Side-chain replacements in a nanobody against a DUF3368 domain-containing protein

Target, a DUF3368 domain-containing protein: MSYVFDSSSLIYLGKLRILDKVAKLEGRKFIPDSVYKEVVVKGFERKEPEAKYIDELIKKKLFAVRKPKTAARDIPFLSKADREVLALSKETESTAIIDELHASSIAEAQGIESHGSIYMLLRLLEKKIISKKETVNYLDRMVGFGFYLSADMYREVLNAIEKMK

Starting nanobody, numbered sequentially along the chain: QVQLVETGGGLVQPGGSLRLSCTASGFTLSDEDVTWYRQAPGKQRELVAVINDEGDRINYTDSVRGRFTISRDNTKNMVYLQMNSLKPEDTAVYYCNVKALLSWGQGTQVTVSS

Here is the predicted structure of the unmutated complex.
């Protein structure tokens, strides 16, 4: 299974400094060209520390920057970056990693498998790349960076972590 | 530090109008798509309107189409939401956002009540 990352998911996972662990999962890790510009190019301009980290992983070929061959048609409420995530996910038969609910709903309506940043944490735990304790710590740090998670959803994620074999 | 700040909310009667403003500090809005969201008590945030960086692609959720107008003034580094024919159902905290920013501002409260 390969993955295509949106800007928000790439930034959160970059701030956590776990993208090198994500790179250990099977499959290709794709970054659309417009997402690269939003996260790395603008991140350098804004002095975001994760921009350099992400760019180094790209230079090491652990994540691949791609421009989709077909531009998605204008879709209400989707940015150019969102449209590239969907187009590239479809072209590469990849799971789209999207944190924004509207974009993820459109992905699912188009038959594109879609998950958020928390799913990546749970995949790392499932593959035993991180421990349950580490997973809870990463989740809490994401919330500390501003990732919105309702109390009910936080509890559900904790239950999923605890039940993981 | 980069931040978006929402202003212009208030208490109005049904049928009234308000103009919300979205300003950026620490960065320039002119190369960003800007989205207005709203959140009523006990509900999830919902999309209201979006304007692209050039101002020539605009979308509205159905419940506000024809009543709300999103616009931008890149020379002032501002995005606006003109809200006309306000209804009690428009009562919410309104937020503006840019996708690459991970934090939300405080928002601006709009209350439509007789």

All structures and binding outcomes described here were computed, and none was measured.

1. The first candidate combined F27W, N59F and L102M. In the starting nanobody, Phe27 grazed the target's Arg46, Asn59 lay against Pro76 and Phe77 and hydrogen-bonded to the Phe77 backbone, and Leu102 contacted Ser8, Ile11 and Tyr12. Predicted affinity fell, and no reliable binding mode emerged. Phenylalanine cannot make the Asn59 side-chain hydrogen bond, though any of the replacements could have been responsible. The starting design remained the incumbent, the best so far.

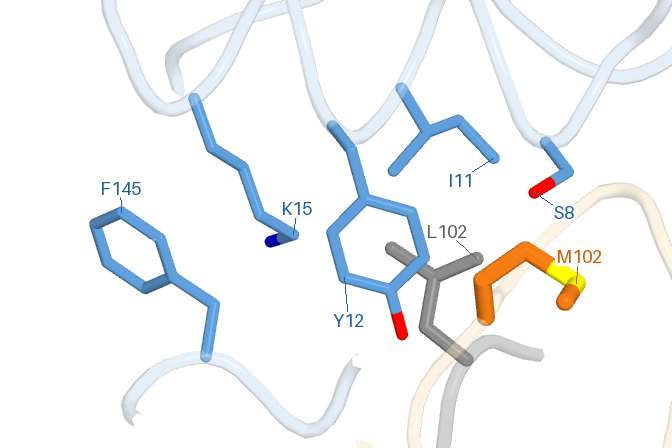
L102M near the target's Ser8, Ile11 and Tyr12, with the old side chain in gray, the new one in orange and target residues in blue. These views use one predicted model apiece and draw its polar contacts as dashes; some don't hold up in repeat predictions, and the text doesn't count them.

2. Next came F27V, N52R and K99R. Phe27 made only its glancing contact, Asn52 in CDR2 had no steady partner, and Lys99 in CDR3 paired with the target's Asp82. This was a better predicted binder and became the incumbent. Arg52 reached the target's Asp74 and the Leu78 backbone, Arg99 kept the Asp82 salt bridge, and Val27 still brushed Arg46. The nanobody's Glu54 also gained a salt bridge to Arg83. The added polar contacts probably explained the gain.

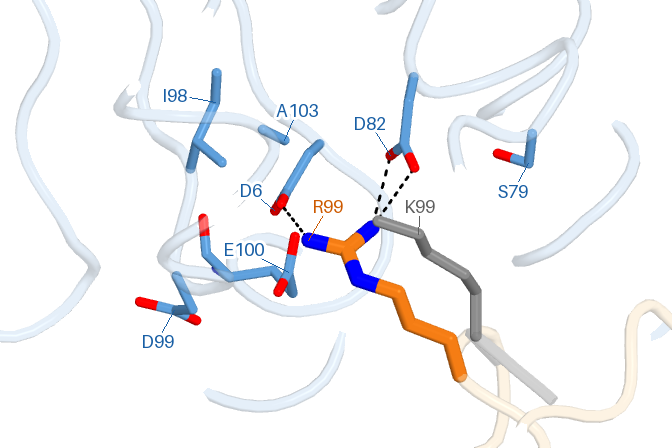
K99R beside the target's Ser79, Asp82 and Glu100.

3. D53E and A100F changed an aspartate with no persistent contact and an alanine resting on the target's Glu38. The modelled interface improved, and both were carried forward. In a shifted pose, Glu53 bridged to Lys42, Phe100 packed against Ser7, Ser8, Ile11 and Glu38, and Arg99 gained a salt bridge to Glu38. Longer reach and more buried surface plausibly outweighed the contacts lost elsewhere, such as Leu47 against the target's His102.

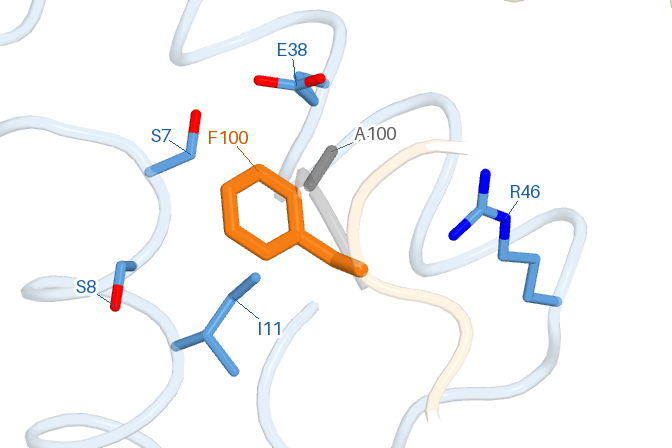
A100F among the target's Ser7, Ser8, Ile11 and Glu38.

4. E54D alone shortened the CDR2 glutamate that lay against the target's Lys80 and paired with Arg83. Predicted affinity dropped sharply, and the candidate could not be placed with confidence. The charge was unchanged, and there were no dependable contacts to explain so large an effect.

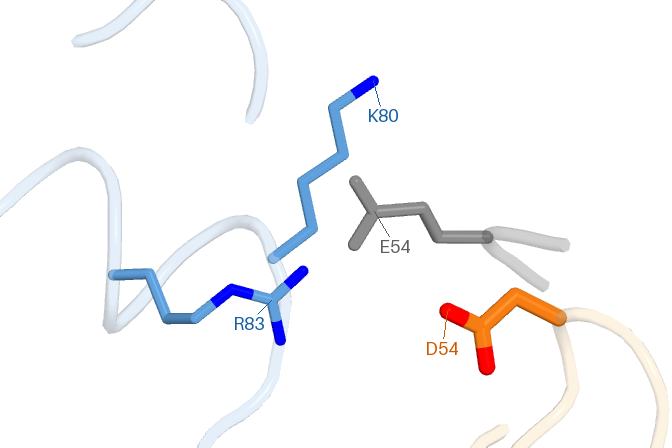
E54D near the target's Lys80 and Arg83.

5. D31T replaced a CDR1 residue that hydrogen-bonded through its backbone to the target's Lys42. Predicted affinity was essentially unchanged, so the incumbent stood. Thr31 kept the bond, as one would expect of a main-chain interaction, and nearby Thr28 gained a hydrogen bond to Glu45 without evident benefit.

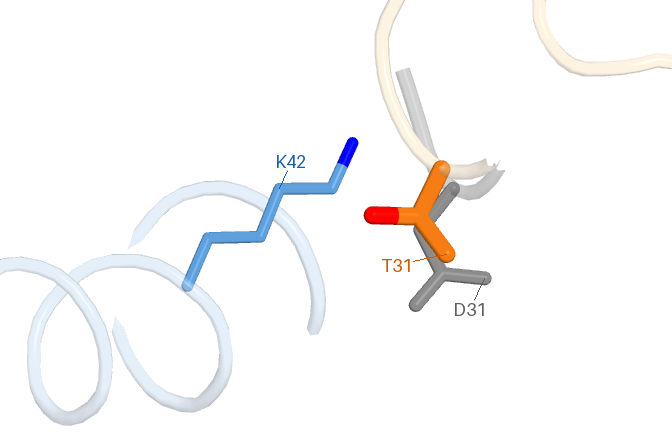
D31T beside the target's Lys42.

6. G26N, R52K and R99P were tested together. Gly26 skimmed the target's Glu45, Arg52 bound Asp74 and the backbone of Ile75 and Leu78, and Arg99 engaged Glu38, Asp82, Ser79 and Arg46. The candidate was a much poorer predicted binder, with no trustworthy pose. Proline removes both a positive charge and a backbone NH, and lysine cannot reproduce arginine's spread of hydrogen bonds, so either could have been costly.

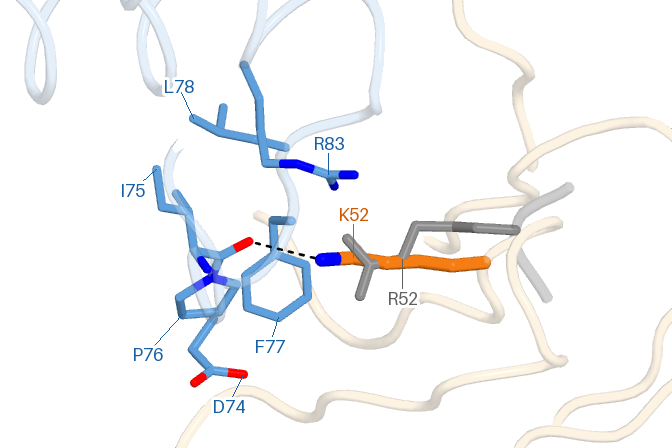
R52K by the target's Asp74, Ile75 and Leu78.

7. D31T returned alongside R57K. Asp31 made its backbone bond to Lys42, while Arg57 in CDR2 paired with the target's Asp74 but also sat near the positively charged Arg83. Predicted affinity rose, giving a new incumbent. Thr31 preserved the bond, and Lys57 rested on Asp74 with neither the salt bridge nor the close approach to Arg83. Since D31T alone had been neutral, R57K probably supplied the gain, perhaps by easing repulsion while Arg52 still satisfied Asp74.

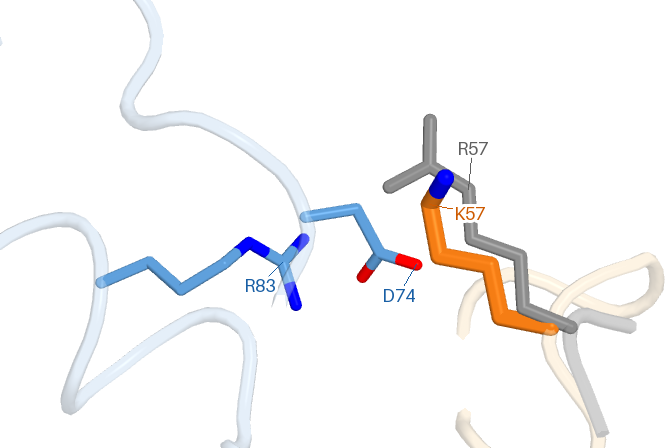
R57K near the target's Asp74 and Arg83.

8. E32Q was paired with N59F. Glu32 in CDR1 formed salt bridges with the target's Lys42 and Arg46, and Asn59 held the Pro76–Phe77 loop. The pair was expected to reduce affinity greatly, and no convincing complex formed in the model. Glutamine gives up the charge and phenylalanine the hydrogen bond, but their effects could not be separated.

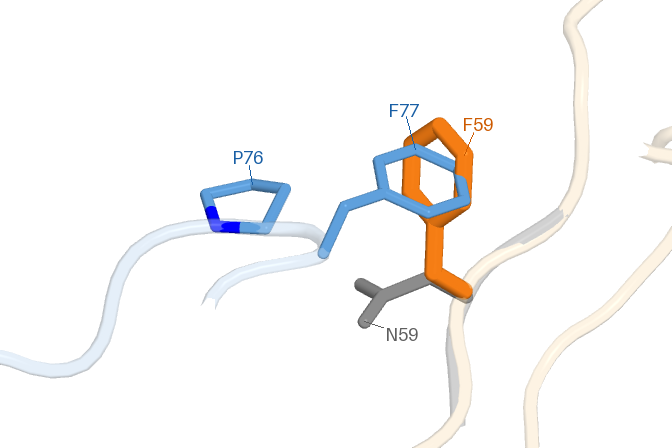
N59F by the target's Pro76 and Phe77, with the variant laid onto the earlier design's pose.

9. E54D was tried again, now with Thr31 and Lys57 present and with Glu54 still contacting the target's Lys80 and Arg83. Predicted affinity was higher, and this candidate became the incumbent. Asp54 retained both interactions, while Lys57 now lay close to Arg83. These contacts did not account for the reversal from candidate 4. The neighboring residue at 57 may have mattered, or the earlier prediction may have been fragile.

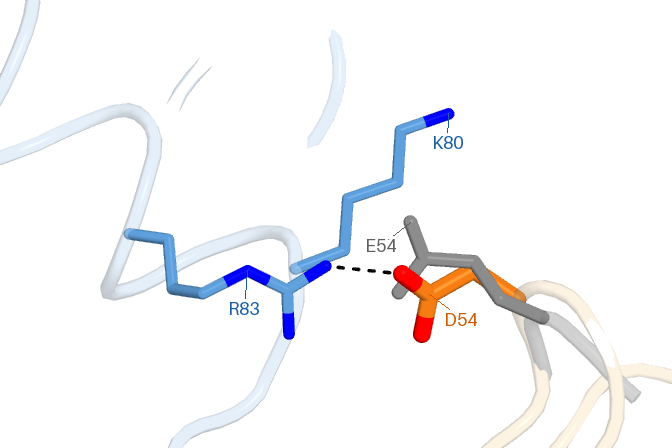
E54D with the target's Lys80 and Arg83.

10. E32R, N59K and L102N altered the acid paired with the target's Lys42 and Arg46, the asparagine bonded to Phe77, and a leucine now only skirting Tyr12, Phe145 and Gly146. The modelled interface deteriorated severely, leaving no dependable pose. An arginine facing basic residues was an obvious suspect, although it was not tested alone.

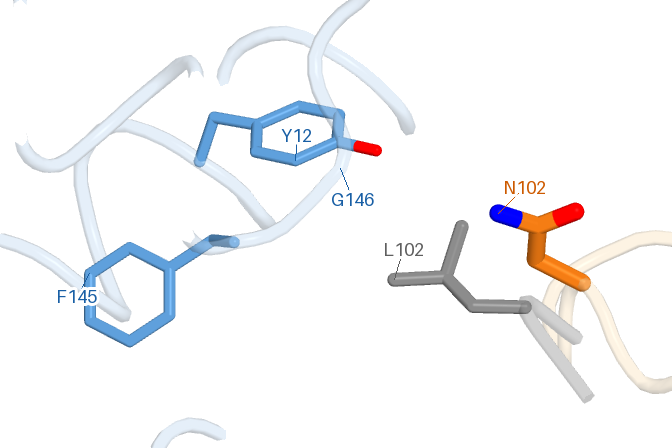
L102N near the target's Tyr12, Phe145 and Gly146, with the variant overlaid on the earlier design's pose.

11. D33Q and D54G removed a pair of nanobody acids: Asp33, which lightly touched the target's Ser79, and Asp54, which engaged Lys80 and Arg83. Predicted affinity was far lower, and the binding mode was unresolved. Glycine leaves nothing to pair with Arg83, which may have mattered more than the marginal contact at 33.

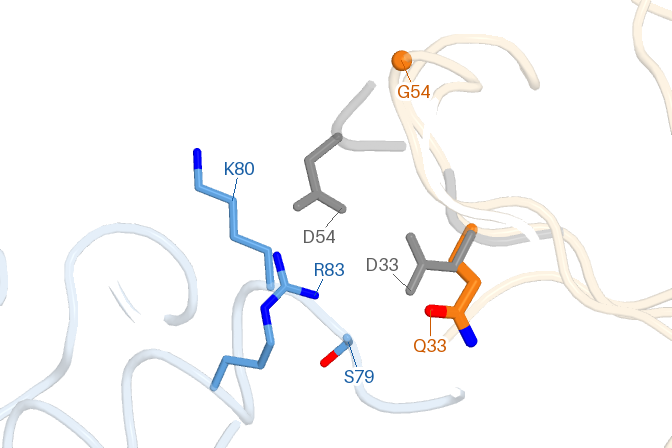
D33Q and D54G near the target's Ser79, Lys80 and Arg83, with the variant placed on the earlier design's pose.

12. T28H accompanied D54A. Thr28 in CDR1 hydrogen-bonded to the target's Glu45, and Asp54 bridged to Arg83. This candidate was a far poorer predicted binder and found no credible placement. Losing the acid at 54 was again a plausible cause, though the bulkier histidine could also have disturbed CDR1.

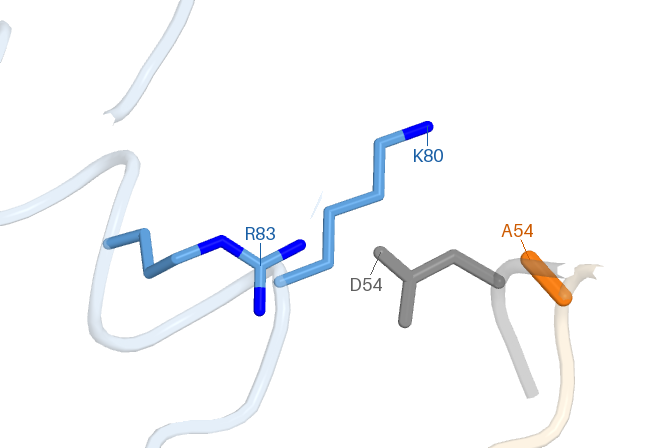
D54A beside the target's Lys80 and Arg83.

13. R52N and E53R changed adjacent CDR2 residues, which had been paired with the target's Asp74 and Lys42, respectively. Predicted affinity fell steeply. The nanobody adopted a different pose, with Asn52 just reaching the target's Leu101 and Arg53 lying on Tyr148. Removing one charge and reversing the other probably undid the complementarity of the original site.

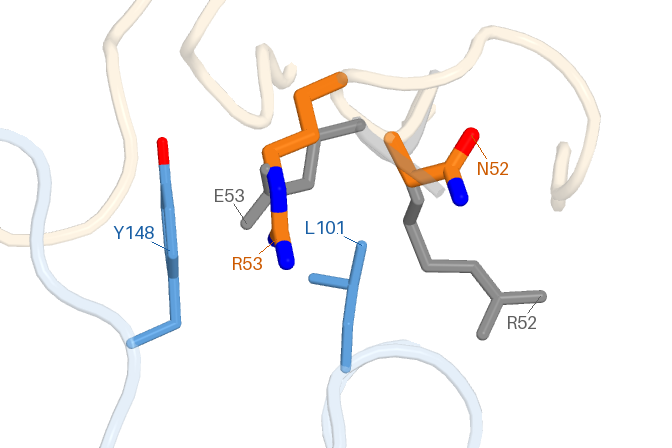
R52N and E53R with the target's Leu101 and Tyr148, showing the old binder laid onto the new pose.

14. E32D and D54T shortened the acid bridging the target's Lys42 and Arg46 and neutralized the one facing Arg83. Together they were expected to reduce affinity substantially, and the pose was too uncertain to interpret. Aspartate may have fallen short at 32, but the loss of charge at 54 could equally have been responsible.

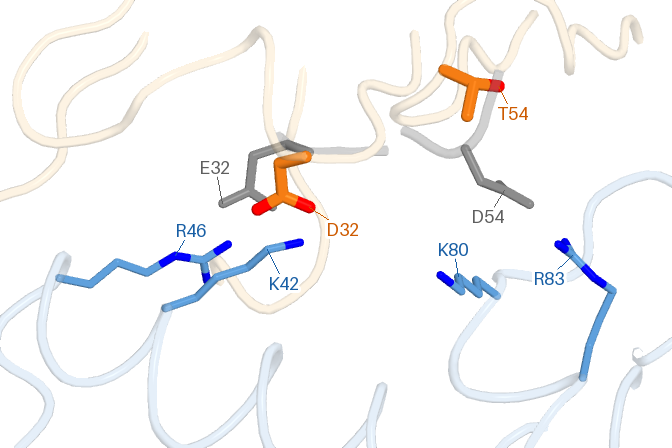
E32D and D54T near the target's Lys42, Arg46, Lys80 and Arg83, with the variant superposed on the earlier design's pose.

15. T28K and F100G replaced the threonine bonded to the target's Glu45 and the ring covering Ser7, Ser8, Ile11 and Glu38. The modelled interface deteriorated markedly. Lys28 found no steady partner despite its complementary charge, Gly100 only brushed Ile11 and Arg46, and Glu53 lost its bridge to Lys42. The nanobody's Leu102 moved onto Ile11 but apparently could not compensate.

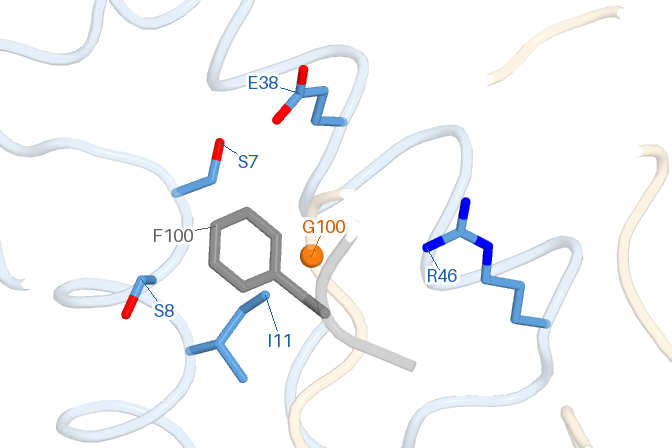
F100G among the target's Ser7, Ser8, Ile11, Glu38 and Arg46.

16. R99S alone altered the CDR3 arginine that bridged the target's Glu38 and Asp82 and hydrogen-bonded to Ser79. Predicted affinity was much lower. Ser99 kept only the backbone bond to Arg46, and Thr28 lost its hold on Glu45. Lys57 regained a salt bridge to Asp74, but that was not enough. This single replacement argued that position 99 needed a long, positive side chain between the target's acids.

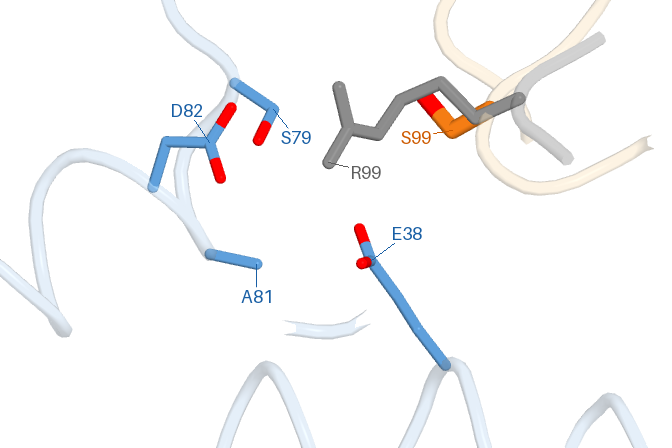
R99S near the target's Glu38, Ser79 and Asp82.

17. I58T, at a CDR2 position with no lasting target contact, was combined with F100G, which removed the ring lying on Ser7, Ser8, Ile11 and Glu38. The result was a much poorer predicted binder. Thr58 also stayed clear of the target, Gly100 scarcely met Ile11, and Thr28 lost its bonds to Glu45. Taken with candidate 15, this pointed to the missing ring as the likely cause.

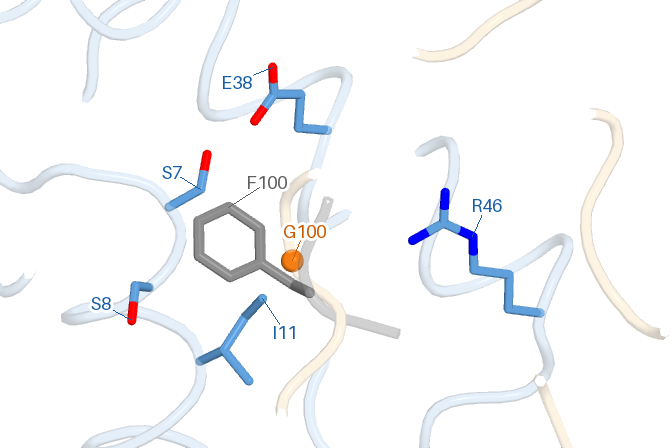
F100G beside the target's Ser7, Ser8, Ile11 and Glu38.

The best design was candidate 9, which carried F27V, D31T, N52R, D53E, E54D, R57K, K99R and A100F. It was a far better predicted binder than the starting nanobody, with a confidently modelled interface.

Final sequence: QVQLVETGGGLVQPGGSLRLSCTASGVTLSTEDVTWYRQAPGKQRELVAVIREDGDKINYTDSVRGRFTISRDNTKNMVYLQMNSLKPEDTAVYYCNVRFLLSWGQGTQVTVSS

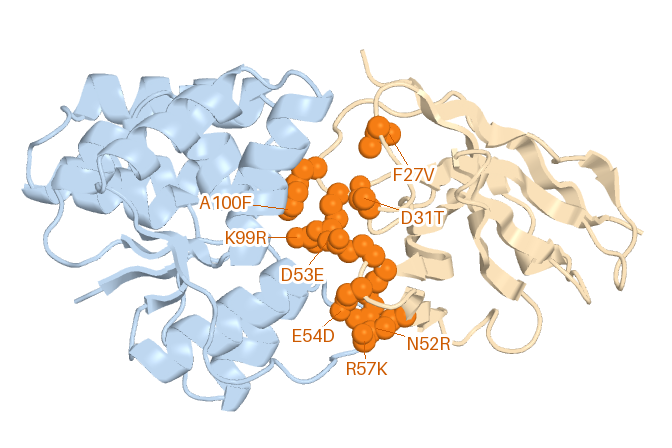
The final complex, with the target in pale blue, the nanobody in pale orange and the side chains that differ from the start as orange spheres.

For this target, the predictions favored charges matched to its alternating acidic and basic patches, together with aromatic packing from CDR3. The clearest preference was for arginine at nanobody position 99, spanning the target's Glu38 and Asp82. Beside it, Phe100 covered the helical surface around Ile11. CDR2 fared best with Arg52 on Asp74 and the adjoining backbone, Glu53 on Lys42, an acid at 54 on Arg83, and lysine at 57. Aspartate was preferred to glutamate at 54 only once Thr31 and Lys57 were present. In CDR1, Glu32 paired with Lys42 and Arg46, and Thr28 bonded to Glu45. Asn59 held the Pro76–Phe77 loop, with Leu47 and Val50 supplying hydrophobic contact to Phe77.

The predictions disfavored small residues at 99 or 100, neutral residues at 54, positive charge at 32 or 53, and replacement of Arg52 or Asn59. Apart from position 99, these warnings came from combined replacements, so the contribution of each position remained an inference.